# Fitting a nanobody to the helices of a DUF771 protein

A surface that mixes oily and charged side chains poses a double problem: a binder must shield the nonpolar groups from water without stranding a charge or a hydrogen-bonding group. The target here, a DUF771 domain-containing protein from Lactobacillaceae, offered such a surface on its helices. All structures and outcomes below came from computational prediction, and real binding may differ.

Target sequence: MKQTIKFTTEVVIPPDKILIDSSEYEELLSDQLAGRWWNLKEVKQRTGHDANWLKDNILLVPKFRKQLDAENGGPVFYPGISGRDYQFEPVQFGKFLEVWFPVIFKELKSK

Starting nanobody: EVQLVESGGGLVQAGGSLRLSCVASGITIKNAGMAWYRQPPGNERDWVATIYLETTEEADSVKGRFTVSRDNAKNTLYLQMNSLEPEDTATYYCWDTSRKIWGQGTLVTVSS

Predicted starting complex, target first:
């Protein structure tokens, strides 16, 4: 059952509006965002780390690449020699960062 | 009710082995980032290991000796600890990264 609350607040729901489950709301947003992958610039804006940092600490680390590479079902398109840029599926890549960023940034980084 | 409950701690001689368990209830850990931390007496909690999907990472101080794993059918996180040293003495905690939930901890004491 239920619901996580950061604040307790009252919201009056007008008669022409409905409450829906958060999973249904996420599906509606995902349908609007289908096919929208981020490039490195967008990832830099959201994470604060440039392409070289991302490559050195995440993208080109073999164990992470195994999970991240779209050829293995992961959320990152690795361009290879085609001249295309990296592409990132934002939902799954975001969850990867949520799990691994604390480890990479605070625990594994020796620099 | 959401809970993480650790077990398997105890007193062991140096060089010995233990397997810690963390049973989750009220949540499913299959697709969660799960971790072990430890708090040596009088010190801060230190990261030990993390597992997410099929990827694992262990801290350098325990790499090769400790292995994190998960049994999805039992909704249980494990930490296999081999070649234990007195410096491994600590309270070990289970952590759910996404939900930010700690377990109660299980004490491991390694005697020389």
């Amino acid at each position: 059952m239920k619901q996580t609350i950061k604040f307790t607040t009252e919201v009056v729901i007008p008669p022409d509006k409905i409450l829906i489950d958060s999973s249904e709301y996420e599906e509606l947003l995902s349908d609007q965002l289908a096919g929208r992958w981020w490039n490195l610039k967008e990832v830099k804006q959201r994470t604060g780390h440039d392409a070289n940092w991302l490559k050195d600490n995440i993208l080109l680390v073999p164990k992470f690449r195994k999970q991240l590479d779209a050829e293995n079902g992961g959320p990152v398109f690795y361009p290879g020699i085609s001249g295309r840029d990296y592409q990132f599926e934002p939902v799954q890549f975001g969850k990867f960062l949520e799990v691994w960023f604390p480890v990479i940034f605070k625990e594994l980084k020796s620099k | 009710e959401v809970q993480l409950v650790e077990s398997g701690g105890g007193l062991v001689q140096a060089g010995g082995s233990l397997r810690l368990s963390c049973v989750a209830s009220g949540i499913t850990i299959k697709n969660a980032g799960m971790a072990w931390y430890r708090q040596p007496p009088g010190n801060e909690r230190d990261w030990v290991a993390t597992i997410y999907l099929e990827t694992t990472e262990e801290a350098d101080s325990v790499k090769g000796r400790f292995t994190v794993s998960r049994d999805n059918a039992k909704n249980t996180l494990y930490l296999q600890m081999n070649s234990l040293e007195p410096e491994d003495t600590a309270t070990y905690y289970c952590w759910d990264t996404s939900r930010k939930i700690w377990g109660q901890g299980t004490l491991v004491t390694v005697s020389s």

Each trial mutated the parent sequence, meaning the best nanobody so far, and was compared with it. Numbering runs sequentially along each chain rather than following an antibody scheme.

At the start, the binder's CDR2 loop lay against the target's Trp100 and its neighbors, while CDR3 met target Glu98 and Val99. Framework residue Trp47 rested on target Val103 and Glu107.

## CDR1, CDR2 and the surface around target Trp100

Trial 1 combined T28N and E57R. Binder Thr28, in CDR1, had no stable contact, while Glu57, in CDR2, formed a salt bridge with target Lys63 and lay against Trp100. Predicted binding was greatly reduced, and no reliable complex emerged. Placing a positive arginine near Lys63 may have been responsible, although the two mutations were not separated.

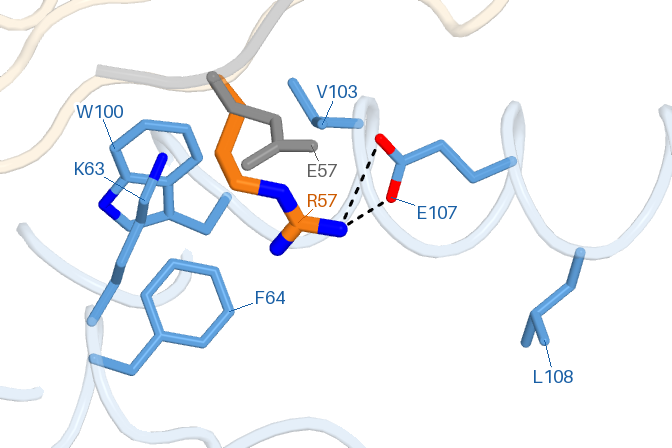
E57R near target Lys63, Trp100 and Glu107, with the old side chain gray, the new one orange and target residues blue. Each close-up shows one of several predicted models, with close polar atoms joined by dashes; the text goes by what most predictions agree on, which may be fewer bonds.

Trial 2 made G33F, Y52Q and T55M. In CDR1, Gly33 grazed target Val99. In CDR2, Tyr52 covered target Lys95, Val99 and Trp100, and Thr55 touched Phe64 and Trp100 while hydrogen-bonding to Gln67. Predicted binding fell sharply, leaving no trustworthy pose. Crowding by phenylalanine or loss of the threonine hydroxyl could have contributed.

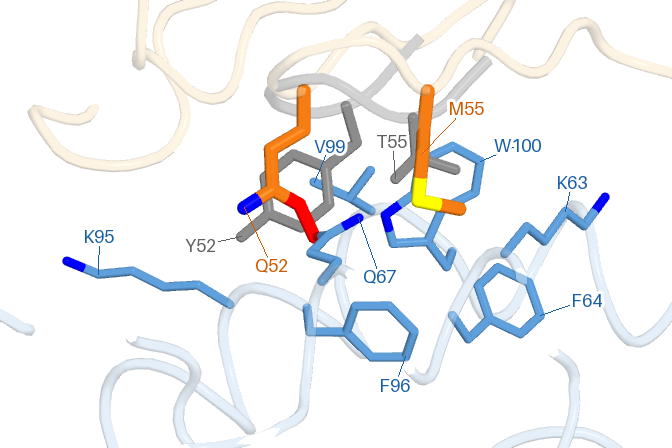
Y52Q and T55M among target Phe64, Gln67, Val99 and Trp100.

Trial 3 tested Y52Q alone, removing the ring that lay across target Lys95, Val99 and Trp100. Predicted binding improved. Gln52 still contacted Val99 and Trp100 and added hydrogen bonds to Gln67 and Trp100, apparently outweighing a lost backbone hydrogen bond from binder Asn31 to target Lys95. Y52Q was kept, and suspicion for the previous result shifted to G33F or T55M.

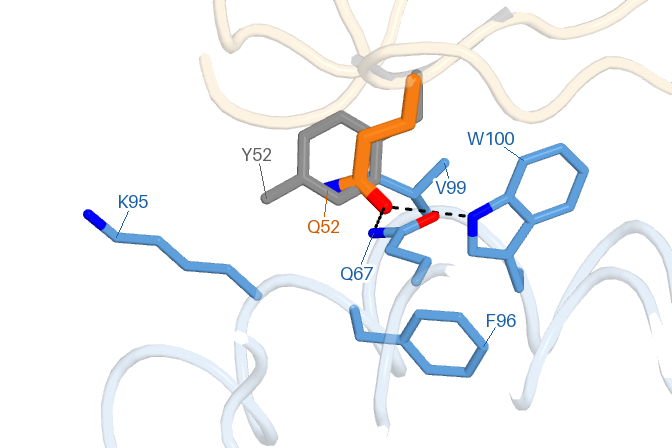
Y52Q beside target Gln67, Val99 and Trp100.

## CDR2, CDR3 and the target's charged residues

Trial 4 introduced E57A, T97V and S98I. Binder Glu57 paired with target Lys63 and touched Trp100 and Val103, but also sat near the like-charged Glu107. In CDR3, Thr97 contacted target Glu98 and Val99, and Ser98 only brushed Glu98. Predicted binding improved, and all three entered the parent sequence.

Ala57 stayed against target Trp100, Val97 rested on Val99, and Ile98 spanned Lys95, Glu98 and Val99. Binder Asp60 also ceased to lie close to target Glu107. Less repulsion and more nonpolar burial probably repaid the lost salt bridge, though no single mutation could be credited.

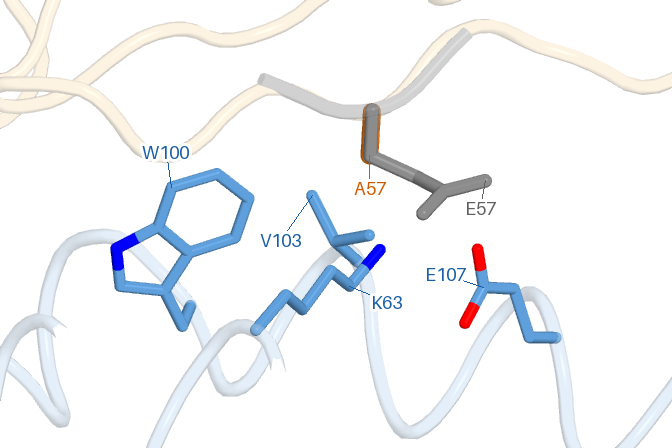
E57A with target Lys63, Trp100, Val103 and Glu107.

Trial 5 changed a stretch of CDR2 with T55L, T56Q and A57L. Thr55 lay against target Lys63, Phe64 and Trp100 and hydrogen-bonded to Gln67; Thr56 made a backbone hydrogen bond to Lys63; Ala57 touched Trp100. The result was a large reduction in predicted binding.

Both leucines contacted target Lys63, Phe64 and Trp100, and Leu55 bonded to Gln67 through the backbone, but Gln56 lost the bond to Lys63. Elsewhere, binder Trp47 gained contact with target Glu107, and binder Asp60 paired with target Lys111. These additions did not explain the decline; bulkier side chains may have strained the loop's fit.

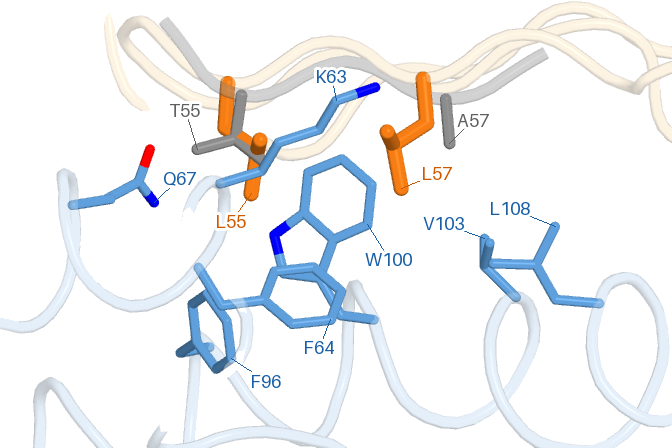
T55L and A57L near target Lys63, Phe64, Gln67 and Trp100.

Trial 6 brought together G33A, L53D and K100R. Binder Gly33 skimmed target Val99, Leu53 in CDR2 leaned on target Gln67, and Lys100 in CDR3 formed a salt bridge with target Glu98. Predicted binding was reduced. Ala33 contacted Val99 and Arg100 preserved the bridge, but Asp53 scarcely reached Gln67, and binder Thr50 lost target Val103. The thinner packing was a plausible cause.

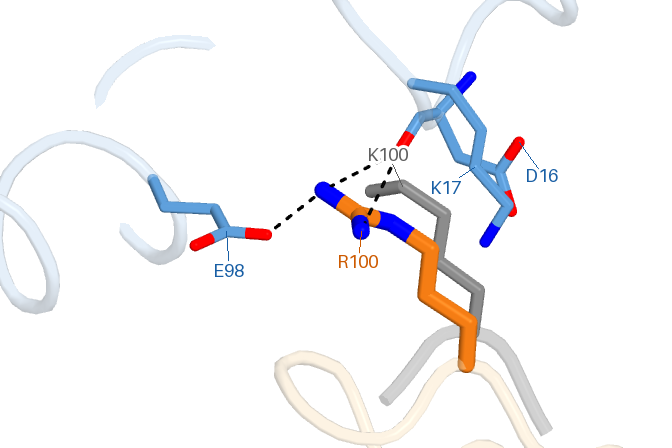
K100R near target Asp16, Lys17 and Glu98.

## CDR2 along target Lys63, Gln67 and Trp100

Trial 7 paired T56L with A57L, replacing the residues that hydrogen-bonded to target Lys63 and touched Trp100, respectively. Predicted binding dropped steeply. Leu57 contacted both target residues, whereas Leu56 only grazed them and lost the backbone bond. New hydrogen bonds, from binder Thr55 to the backbone of target Lys63 and from binder Asp60 to target Ser110, did not compensate. Leu57, shared with trial 5, became a suspect.

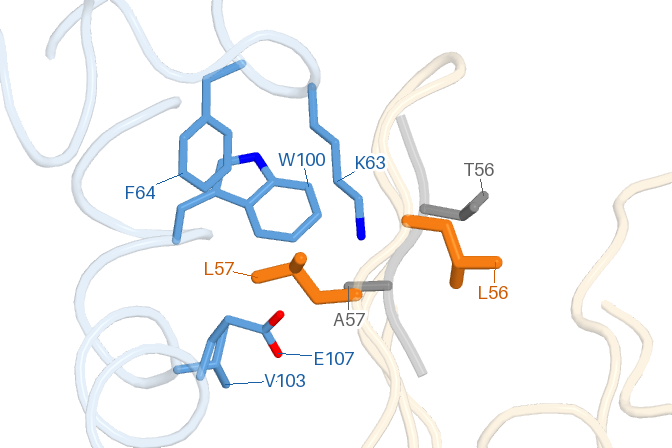
T56L and A57L near target Lys63, Trp100 and Val103.

In trial 8 the mutations were Q52P, T56A and K100R. Binder Gln52 had hydrogen-bonded to target Gln67 and Trp100, Thr56 to Lys63, and Lys100 had paired with Glu98. Predicted binding was much reduced, with no dependable pose. Proline was the likeliest cause, since it cannot supply glutamine's hydrogen bonds and constrains the backbone, but it was not tested alone.

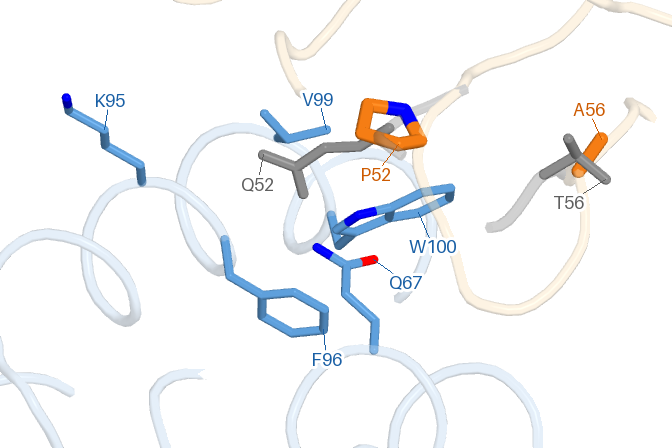
Q52P and T56A laid onto the parent's pose, near target Gln67, Val99 and Trp100.

Trial 9 made E58A, at a CDR2 position with no lasting target contact. Predicted binding was essentially unchanged. Alanine made no contact either, suggesting that this charge mattered little to the interface. The parent retained Glu58.

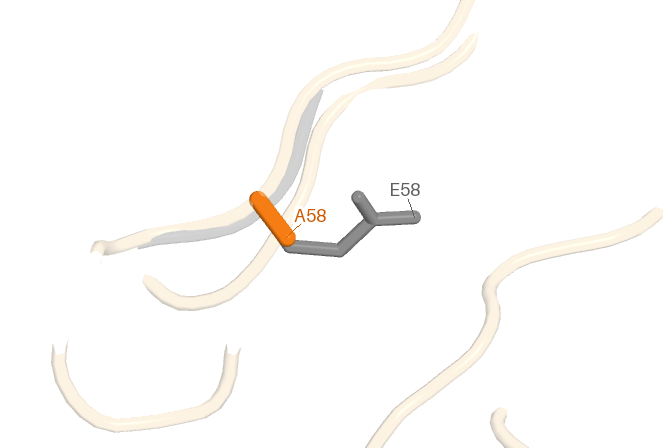
E58A, with no target residue close enough to draw.

Trial 10 examined T56V, at the residue whose backbone bonded to target Lys63. Predicted binding stayed about the same, and the mutation was not adopted. Valine, similar in shape to threonine, only brushed target Lys63 and Trp100. The backbone bond disappeared and so seemed dispensable.

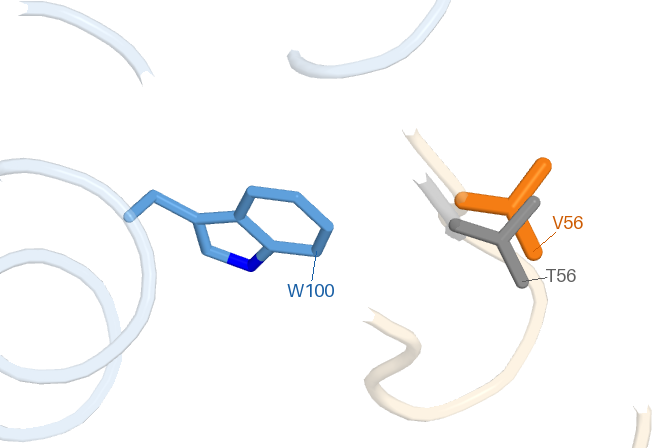
T56V beside target Trp100.

Trial 11 combined T50D, I51V and T56A, all in CDR2. Thr50 sat against target Trp100 and Val103, Ile51 hardly touched Trp100, and Thr56 bonded to Lys63. A large loss of predicted binding followed, and the complex could not be placed with confidence. Burying a carboxylate against nonpolar groups is costly, making Asp50 the most plausible, though unproven, cause.

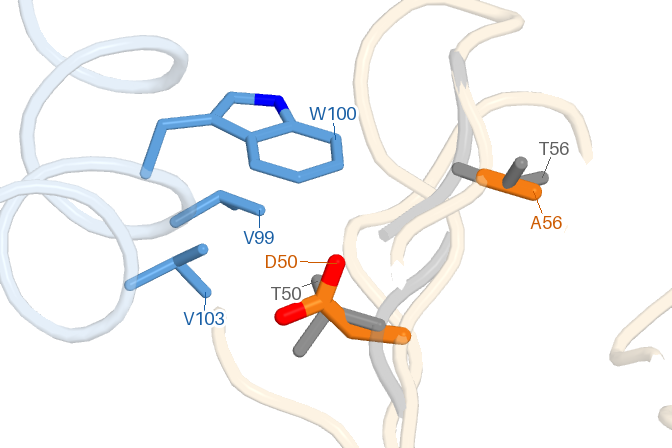
T50D and T56A laid onto the parent's pose, near target Val99, Trp100 and Val103.

Trial 12 isolated A57L, enlarging the methyl group that rested on target Trp100. Predicted binding was reduced. Leu57 contacted target Glu107 instead, and binder Thr50 lost target Val103. Leucine appeared too large to sit here without disturbing its neighbors, consistent with trials 5 and 7.

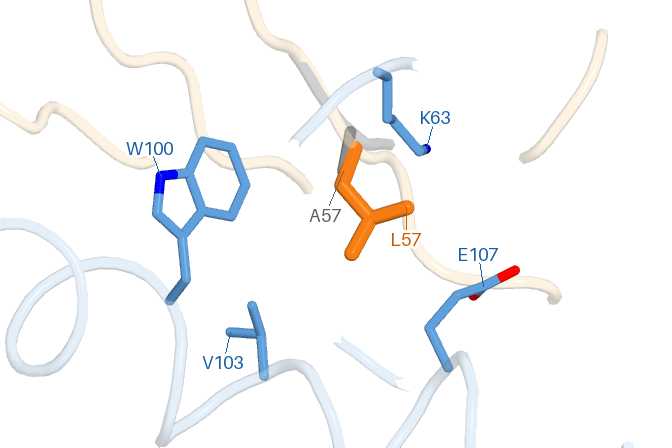
A57L among target Lys63, Trp100, Val103 and Glu107.

Trial 13 applied T55S, T56G and A57G. The old residues covered target Lys63, Phe64 and Trp100 and made hydrogen bonds to Gln67 and Lys63. Predicted binding was greatly reduced, and no credible pose was found. The mutations removed packing surface, and adjacent glycines probably made the loop too flexible.

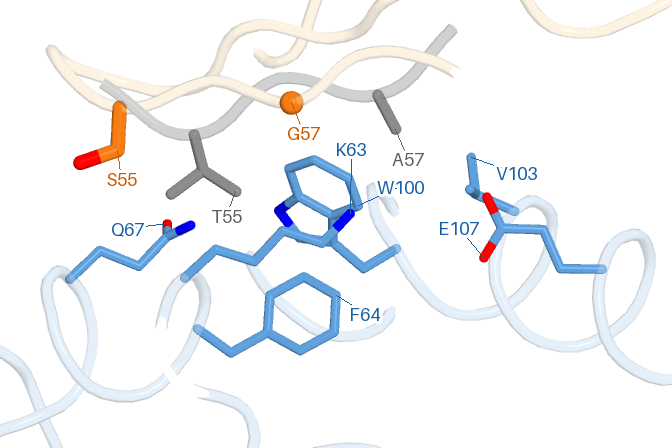
T55S and A57G near target Lys63, Phe64, Gln67 and Trp100.

Trial 14 joined L53H with T56V. Leu53 had lain against target Gln67, and Thr56 had made its backbone bond to Lys63. Predicted binding improved, and both mutations were carried forward. His53 kept the Gln67 contact, while Val56 lightly touched target Lys63 and Trp100. Because T56V alone had been neutral, histidine probably supplied the gain, by itself or together with valine. Its polar ring may suit the glutamine amide, although no new hydrogen bond appeared.

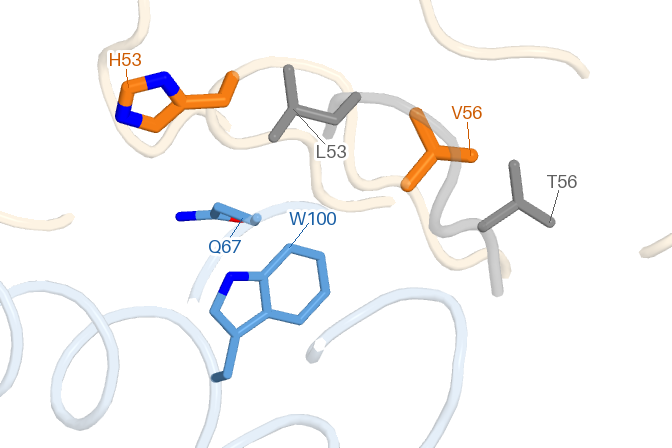
L53H and T56V with target Gln67 and Trp100.

## The target helix from Lys95 to Val103

Trial 15 made I27T, T50S and V97Y. Binder Ile27, in CDR1, had no stable contact; Thr50 touched target Trp100 and Val103; Val97 touched Val99. Predicted binding declined severely. Thr27 remained out of contact, Ser50 lost Val103, and Tyr97 reached both Glu98 and Val99. Binder Gln52 gained a hydrogen bond to the backbone of target Lys95, but binder Ile98 lost target Val99 and binder Thr55 lost target Lys63. The missing methyl group and the bulky ring may each have upset the fit.

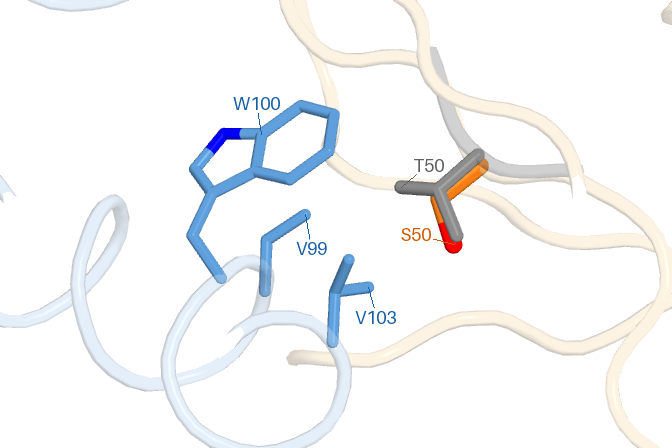
T50S beside target Val99, Trp100 and Val103.

Trial 16 tested K100R alone, at the binder lysine paired with target Glu98. There was no appreciable change in predicted binding, so lysine stayed. Arginine formed the same salt bridge, suggesting that either positive residue served and that the accompanying mutations had caused the losses in trials 6 and 8.

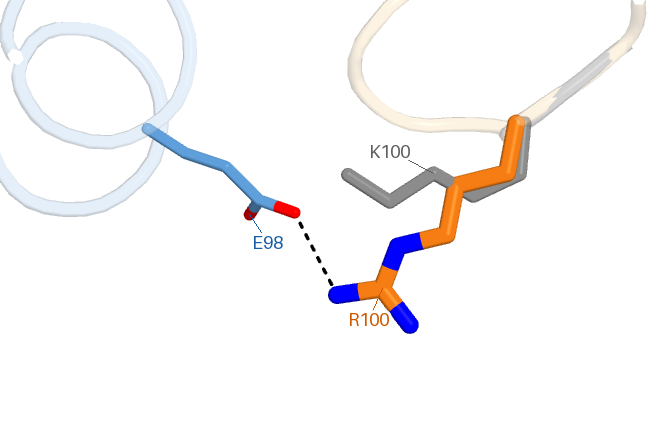
K100R opposite target Glu98.

## The assembled interface

The best design came from trial 14 and carried Y52Q, L53H, T56V, E57A, T97V and S98I. Its interface was modelled with confidence, and its predicted binding was greatly improved over the start.

Final nanobody: EVQLVESGGGLVQAGGSLRLSCVASGITIKNAGMAWYRQPPGNERDWVATIQHETVAEADSVKGRFTVSRDNAKNTLYLQMNSLEPEDTATYYCWDVIRKIWGQGTLVTVSS

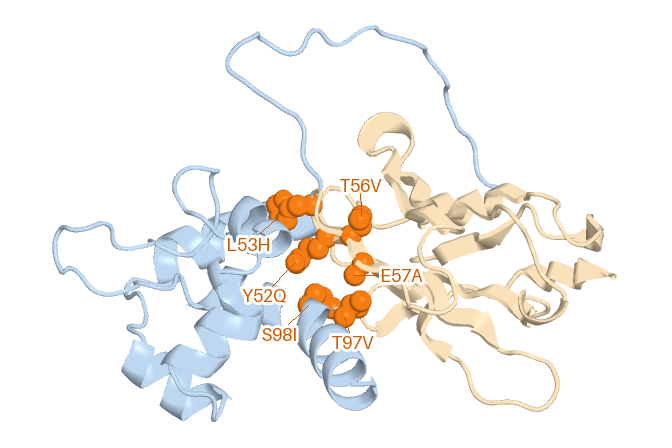
The final complex, with the target pale blue, the binder pale orange and side chains that differ from the start as orange spheres.

The predictions favored compact binder side chains around target Trp100: threonine at 50, also reaching Val103; threonine at 55, also meeting Lys63, Phe64 and Gln67; and alanine at 57. Near target Gln67, they favored a hydrogen-bonding glutamine at binder position 52 and probably histidine at 53. In CDR3, the preferred design covered target Val99 with nonpolar Val97 and Ile98 and met target Glu98 with lysine at 100, where arginine did about as well. Framework Trp47 completed the interface against target Val103 and Lys106, while binder positions 56 and 58 tolerated valine and alanine, respectively.

The clearest thing to avoid was leucine at binder position 57. Combined mutations also argued, less directly, against arginine at 57, aspartate at 50 or 53, serine at 50, proline at 52, consecutive glycines in CDR2, and bulky residues at 33, 55 or 97. Overall, the predictions favored a close fit with well-placed polar groups over simply adding contact.